Q: What surface does this minibinder cover on its target, the Comamonadaceae phage tail assembly chaperone protein (E, or 41 or 14)?

Target, possibly one domain of the protein: MTTEKTTATAAQTDQAATGRPTVPVPLQTPIVRNGQTINTLHLMRPRTGDLRGVLLLELAHMKVDAVAMVLPRIACPTIIKAEVEALDPADLMACAVEVAAFLAPKALLESLNA

Starting binder: SVEELLKRLEEMIAELERRAKEEGLTPEIKRKLKRHRIEVRELKKIQDAVDKGEPSVADFQNLLAILVFLLKEGEISLEFAKEVLDDFVASN

This is the structural model for those sequences.
Amino acid sequence: MTTEKTTATAAQTDQAATGRPTVPVPLQTPIVRNGQTINTLHLMRPRTGDLRGVLLLELAHMKVDAVAMVLPRIACPTIIKAEVEALDPADLMACAVEVAAFLAPKALLESLNA
Amino acid sequence: SVEELLKRLEEMIAELERRAKEEGLTPEIKRKLKRHRIEVRELKKIQDAVDKGEPSVADFQNLLAILVFLLKEGEISLEFAKEVLDDFVASN
């Protein structure tokens, strides 16, 4: 890790990356497994297959069951549903908000940030 | 409801305008005013559609964008955001 991420640059330029935009979610309570410590989940923008079996309205309402179905399909490093259900409530909320943001119109979100 | 969100945003704008008179128009106040004015403009379009009984998928999507942004900025609570969404869906 060279230095700290430059937040202003990241906010404006990730659109140049092709194929898989991601959003980092720093965890207040890291996931510890198999001698690994996961401090940050990187969420990929869901594709249609990642949303299979999930009601979009429930994701928009940030319902725990809906979020727990989608997160294992889009999170890097890979996590399982049981790990999602064991997340600190604040970390689960942060993930749920970012998932809901993927459902929102990108153009409006960008204009609010400008 | 969307009406309650609009009222709250208009109050937030009024508070920022008051602060601008007292502290001057700082870059932070200017940025927040611009954002909240965009939010109010879009919410008024959504409310108009609701009043006509014609809310669309685009109206829901725009409402979601505004709520998510306000949540991330700490401007509204999760419970309030969910109440606004629930009311919008029940009114469809």

A: It covers a largely helical, hydrophobic surface spanning target residues Leu57 to Met62 and Met93 to the C-terminal end. The binder's third helix lies across the middle, flanked by its second and fourth. All structures and binding outcomes here are computed, not measured.

Q: What does Phe69Trp do in the binder's third helix?

A: Predicted affinity is about the same, so the start remains the running best. Tryptophan keeps phenylalanine's contacts with target Leu112 and Asn113, and adds packing and a backbone hydrogen bond at Leu109, with no evident benefit.

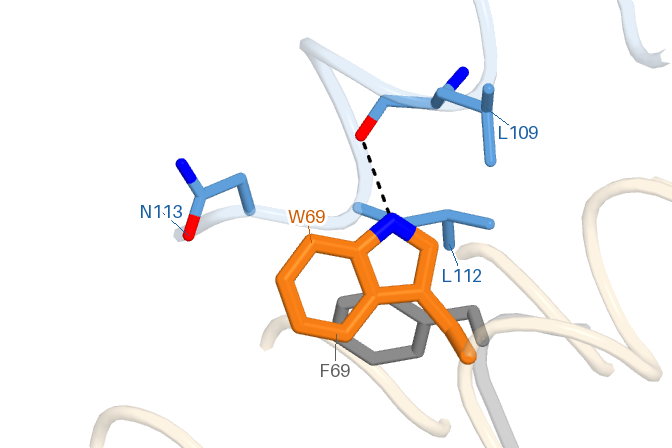
Phe69Trp, with the old side chain gray, the new one orange, and target Leu109, Leu112 and Asn113 blue. In every panel, a dashed line is a polar contact in that particular model; the description keeps to bonds found in a majority of the models.

Q: And Lys72Tyr, a turn further along?

A: It is predicted to bind far worse. Lysine lies against target Val97 and forms a salt bridge with Glu98. Tyrosine cannot be placed reliably, but losing the positive charge is a plausible cause.

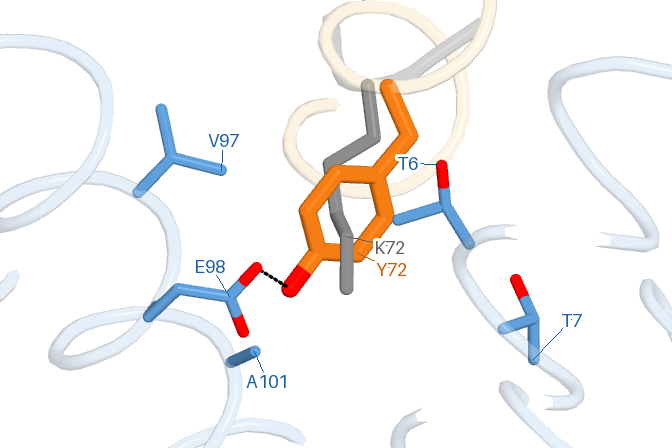
Lys72Tyr beside target Val97, Glu98 and Ala101.

Q: How does Gln61Val fare, early in that helix?

A: It comes out far behind in the prediction. Glutamine rests on target Pro105. Valine is shorter and less suited to a helix, though its position is too uncertain to confirm either explanation.

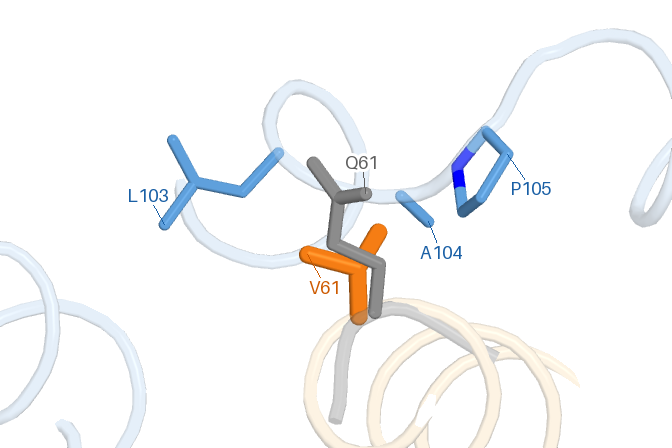
Gln61Val with target Leu103, Ala104 and Pro105.

Q: What about Leu64Tyr, on the same helix?

A: The modelled interface deteriorates. Leucine fits among target Ala60, Leu103 and Ala104. Tyrosine keeps these and hydrogen bonds to the backbones of Ala60 and Ala100, but binder Leu71 loses target Met62, and binder Val89 loses target Leu57. The ring may wedge the surfaces apart.

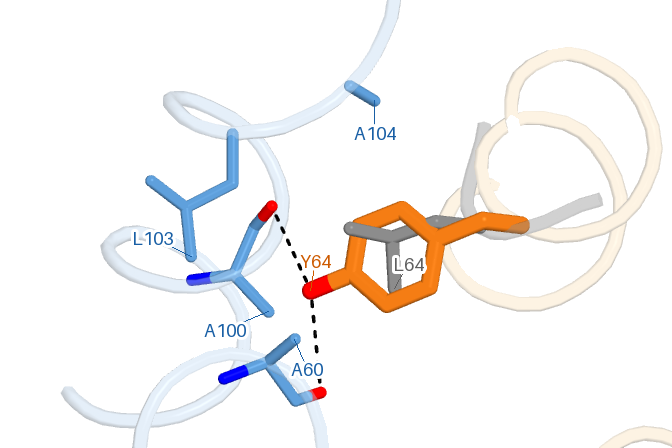
Leu64Tyr among target Ala60, Ala100, Leu103 and Ala104.

Q: What happens with Val89Glu, in the fourth helix?

A: Predicted affinity is much higher, and this variant becomes the running best. Valine touches only target Leu57, while glutamate also reaches His61. A longer side chain with a polar tip probably suits this junction of leucine and histidine.

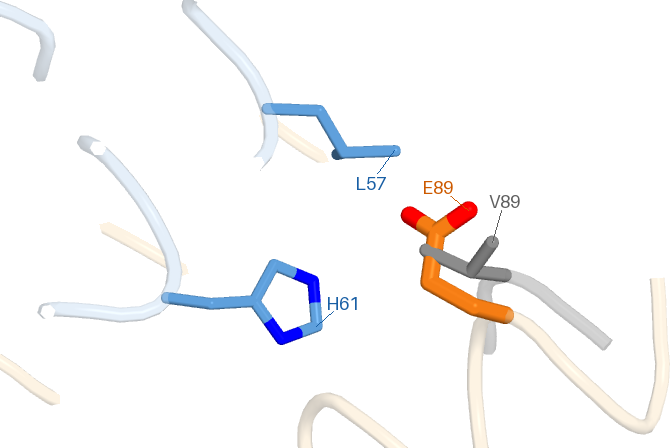
Val89Glu beside target Leu57 and His61.

Q: With Glu89 in place, what does Leu64Phe do?

A: It is expected to hurt considerably. Phenylalanine adds target Ala100 to leucine's contacts, and binder Glu89 gains a hydrogen bond to target His61. Yet binder Leu71 again loses target Met62, suggesting that either aromatic ring disturbs the neighboring fit.

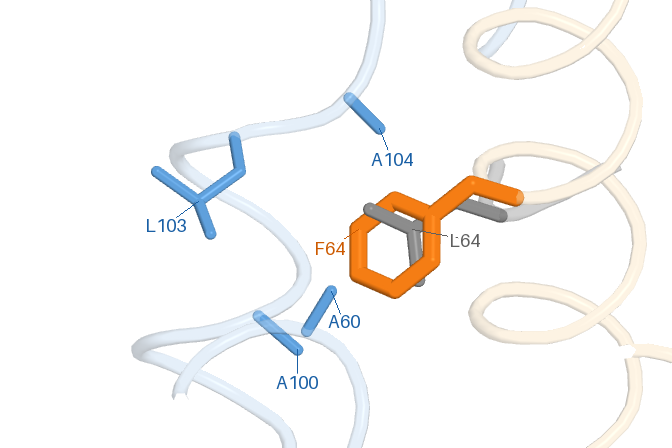
Leu64Phe among target Ala60, Ala100, Leu103 and Ala104.

Q: And Val68Tyr, midway along the third helix?

A: Predicted affinity is much lower. Valine sits against target Ala100 and Ala101. No dependable arrangement emerges for tyrosine, which may be too large where the helices approach so closely.

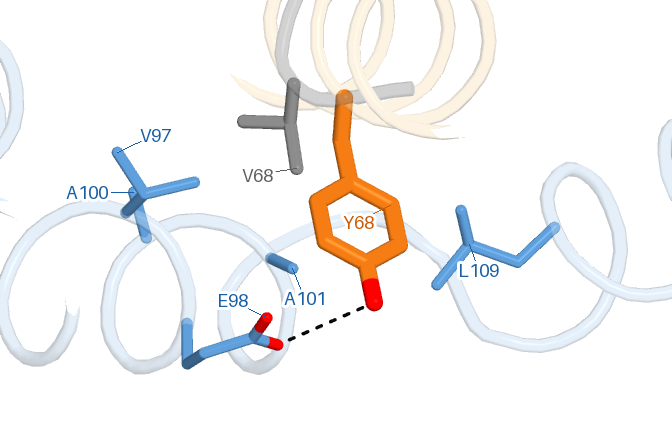
Val68Tyr near target Val97, Ala100 and Ala101.

Q: What about Lys34Arg in the second helix together with Lys82Arg in the fourth?

A: The pair is predicted to bind better, and both join the running best. Lys34 has no lasting contact, whereas Arg34 hydrogen bonds to the backbone of target Ser111 and touches Ala114. Lys82 only grazes target His61 and Met62, whereas Arg82 hydrogen bonds to their backbones. Binder Glu89 also gains a hydrogen bond to target His61. Arginine's reach may help, but neither mutation can be credited alone.

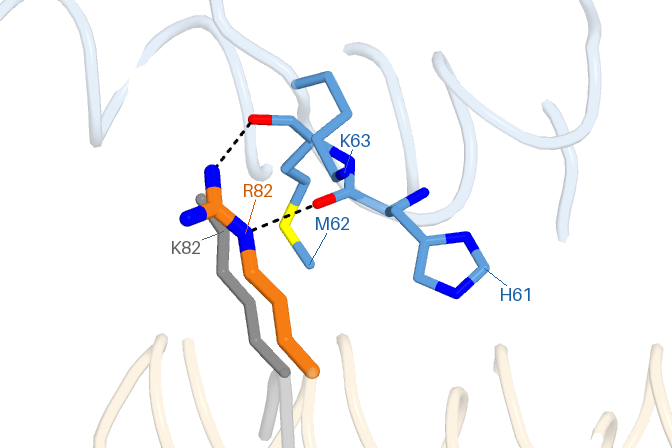
Lys82Arg with target His61, Met62 and Lys63.

Q: How does Leu71Arg do, late in the third helix?

A: It comes out behind in the prediction. In the running best, leucine contacts target Met62 and Val97, while arginine merely brushes Val97. A charged group seems poorly matched to this greasy patch.

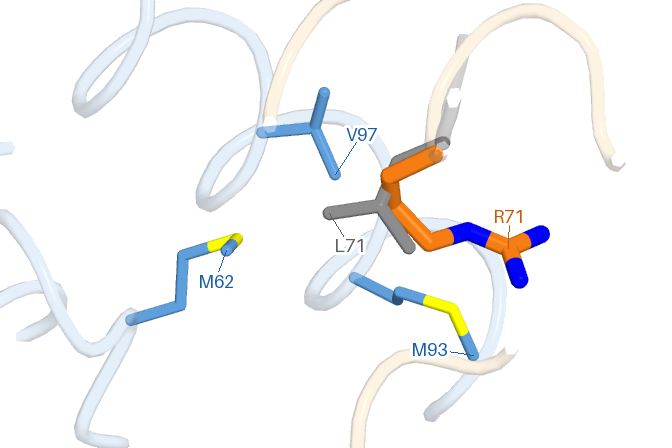
Leu71Arg near target Met62, Met93 and Val97.

Q: And Asn62Leu, near that helix's beginning?

A: This mutation is expected to hurt. Both side chains lie against target Leu108, and binder Ile66 now touches it too. The contacts do not explain the decline.

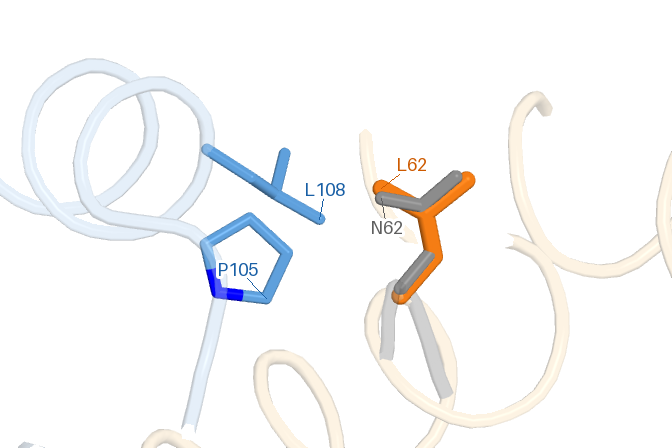
Asn62Leu beside target Pro105 and Leu108.

Q: What does nearby Phe60Tyr change?

A: Predicted binding is essentially level, so phenylalanine stays. Its packing against target Leu57 and Ala60 gives way to tyrosine's glancing contact with those residues and His61, apparently at little cost.

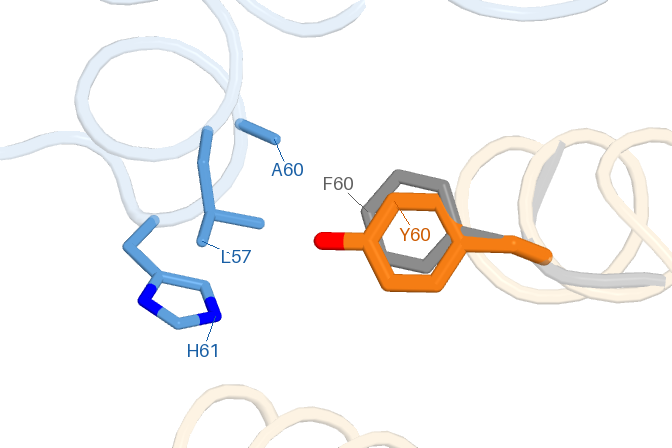
Phe60Tyr with target Leu57, Ala60 and His61.

Q: What about combining Arg35Leu in the second helix with Leu78Glu in the fourth?

A: The modelled interface deteriorates sharply. Position 35 trades a backbone hydrogen bond to target Leu112 for packing against it, while position 78 keeps target Met93 but loses Met62. Binder Phe60 and Leu71 also lose target Ala60 and Val97, respectively. A charge beside the methionines could be costly, though the mutations' effects cannot be separated.

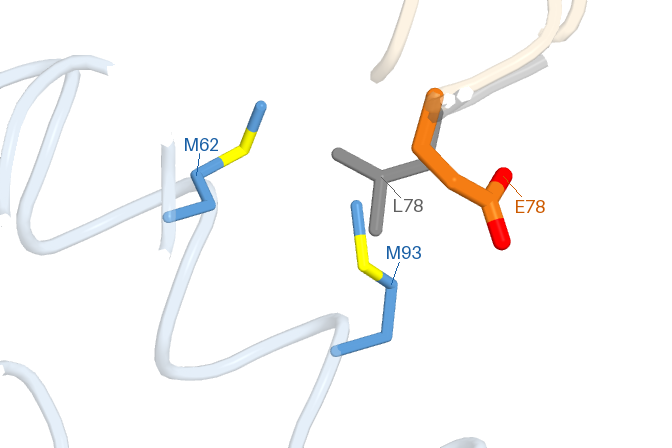
Leu78Glu beside target Met62 and Met93.

Q: How does Ile38Tyr fare in the second helix?

A: It is predicted to bind worse. Isoleucine touches target Leu112, and tyrosine extends to Leu108 and Ser111 as well. However, binder Arg34 loses its hold on target Ser111 and Ala114, so the ring may displace a useful neighbor.

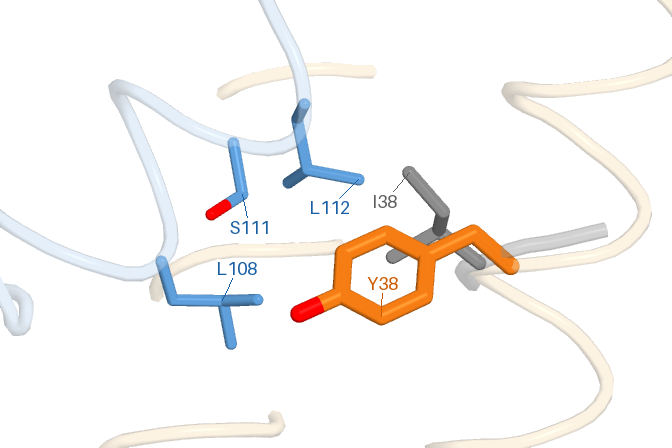
Ile38Tyr with target Leu108, Ser111 and Leu112.

Q: And Leu85Arg, in the fourth helix?

A: Predicted affinity is far lower. Arginine keeps leucine's packing against target His61 and hydrogen bonds to its backbone, but binder Arg82 loses its own bond there. Binder Phe60 also parts from target Ala60, and binder Leu71 from target Val97. The neighboring arginines may compete for one site.

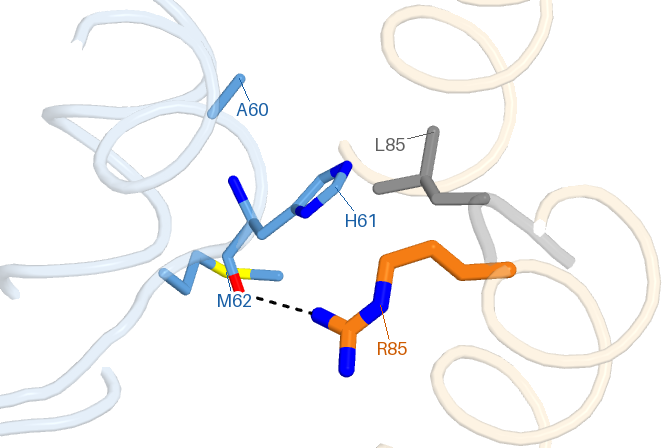
Leu85Arg near target Ala60, His61 and Met62.

Q: What does Leu71Asn do in the third helix?

A: It falls far behind in the prediction. Asparagine loses target Met62 and scarcely reaches Val97. Since arginine does likewise, this position probably needs hydrophobic packing that neither polar side chain supplies.

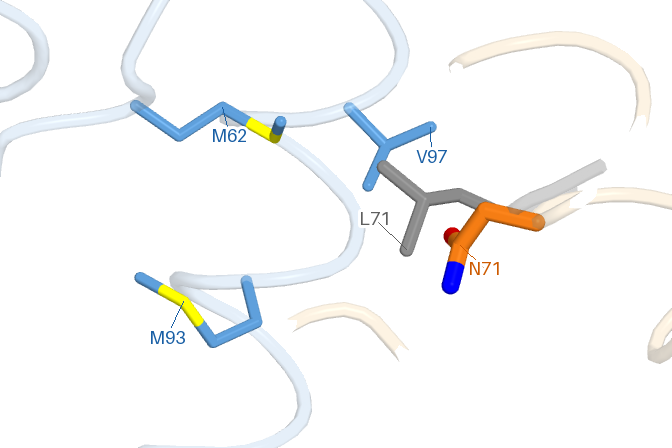
Leu71Asn near target Met62, Met93 and Val97.

Q: What about Phe69Thr, on the same helix?

A: The modelled interface improves, and threonine enters the running best. It keeps target Leu112 but gives up Asn113, while binder Arg35 switches from hydrogen bonding to packing at target Leu112. A smaller side chain may fit more easily than either aromatic, though the contacts alone do not explain the gain.

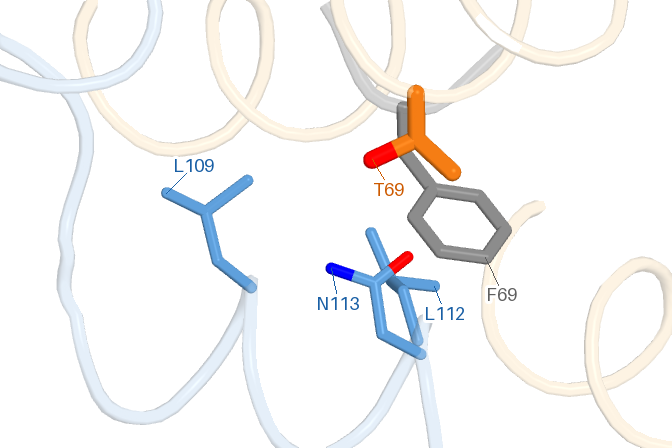
Phe69Thr beside target Leu109, Leu112 and Asn113.

Q: And Ala65Leu, one turn earlier?

A: It is predicted to bind much worse. Alanine nestles against target Leu108 and Leu109. Leucine also reaches target Ala104 and Leu112, but binder Leu64 and Thr69 respectively lose those same partners, which suggests crowding.

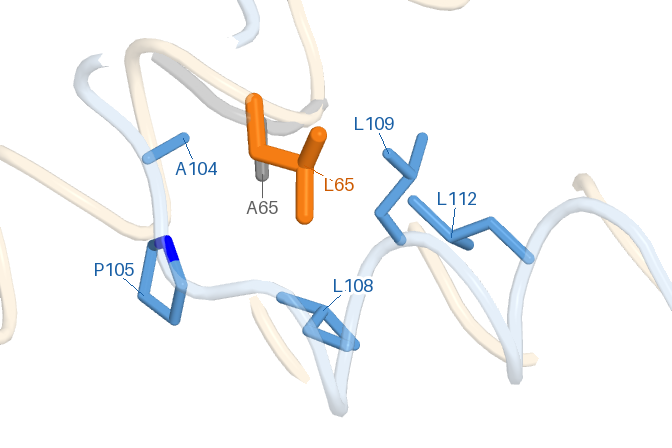
Ala65Leu among target Ala104, Leu108, Leu109 and Leu112.

Q: What happens with Pro55Ala, in a binder loop, plus Thr69Val?

A: Predicted affinity hardly moves, so neither is kept. Neither proline nor alanine at 55 steadily touches the target, and valine meets target Leu112 as the similarly sized threonine does. The hydroxyl therefore seems dispensable.

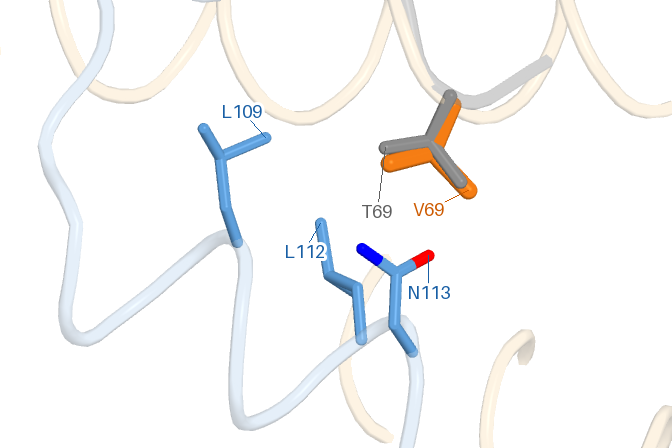
Thr69Val beside target Leu109, Leu112 and Asn113.

Q: Which variant is best overall?

A: The one carrying Lys34Arg, Phe69Thr, Lys82Arg and Val89Glu. It is predicted to bind far better than the start, and its interface is modelled with confidence.

Its sequence: SVEELLKRLEEMIAELERRAKEEGLTPEIKRKLRRHRIEVRELKKIQDAVDKGEPSVADFQNLLAILVTLLKEGEISLEFAREVLDDFEASN

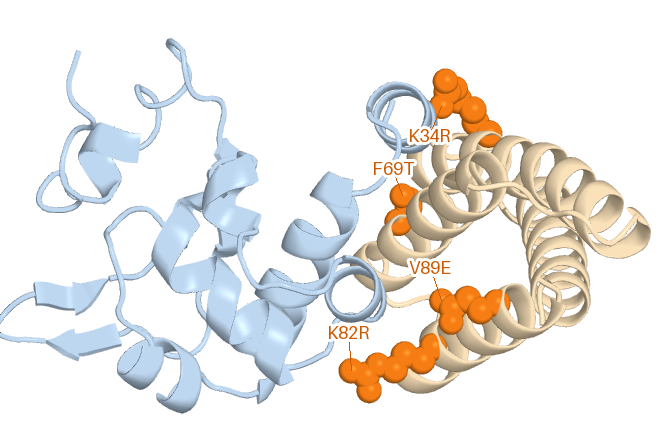
The final complex, with the target pale blue, the binder pale orange, and side chains that differ from the start as orange spheres.

Q: What does this target want from a binder?

A: The predictions favor a closely fitted hydrophobic center on the binder's third helix: tiny Ala65 against target Leu108 and Leu109, compact Val68 against Ala100 and Ala101, and leucines at binder positions 64 and 71. Around it, they favor keeping Gln61, Asn62 and Lys72, the last paired with target Glu98, and a small branched residue at 69.

On the fourth helix, they favor Glu89 and Leu85 beside target His61, and on the second, Ile38 beside target Leu112. Arginines at 34 and 82, which reach the target's backbone, are favored as a pair, as is retaining Arg35 with Leu78.

They disfavor extra bulk at binder positions 38, 64, 65 and 68, polar residues at 71, and arginine at 85. A mutation's added contacts are expected to count for little when its neighbors lose theirs.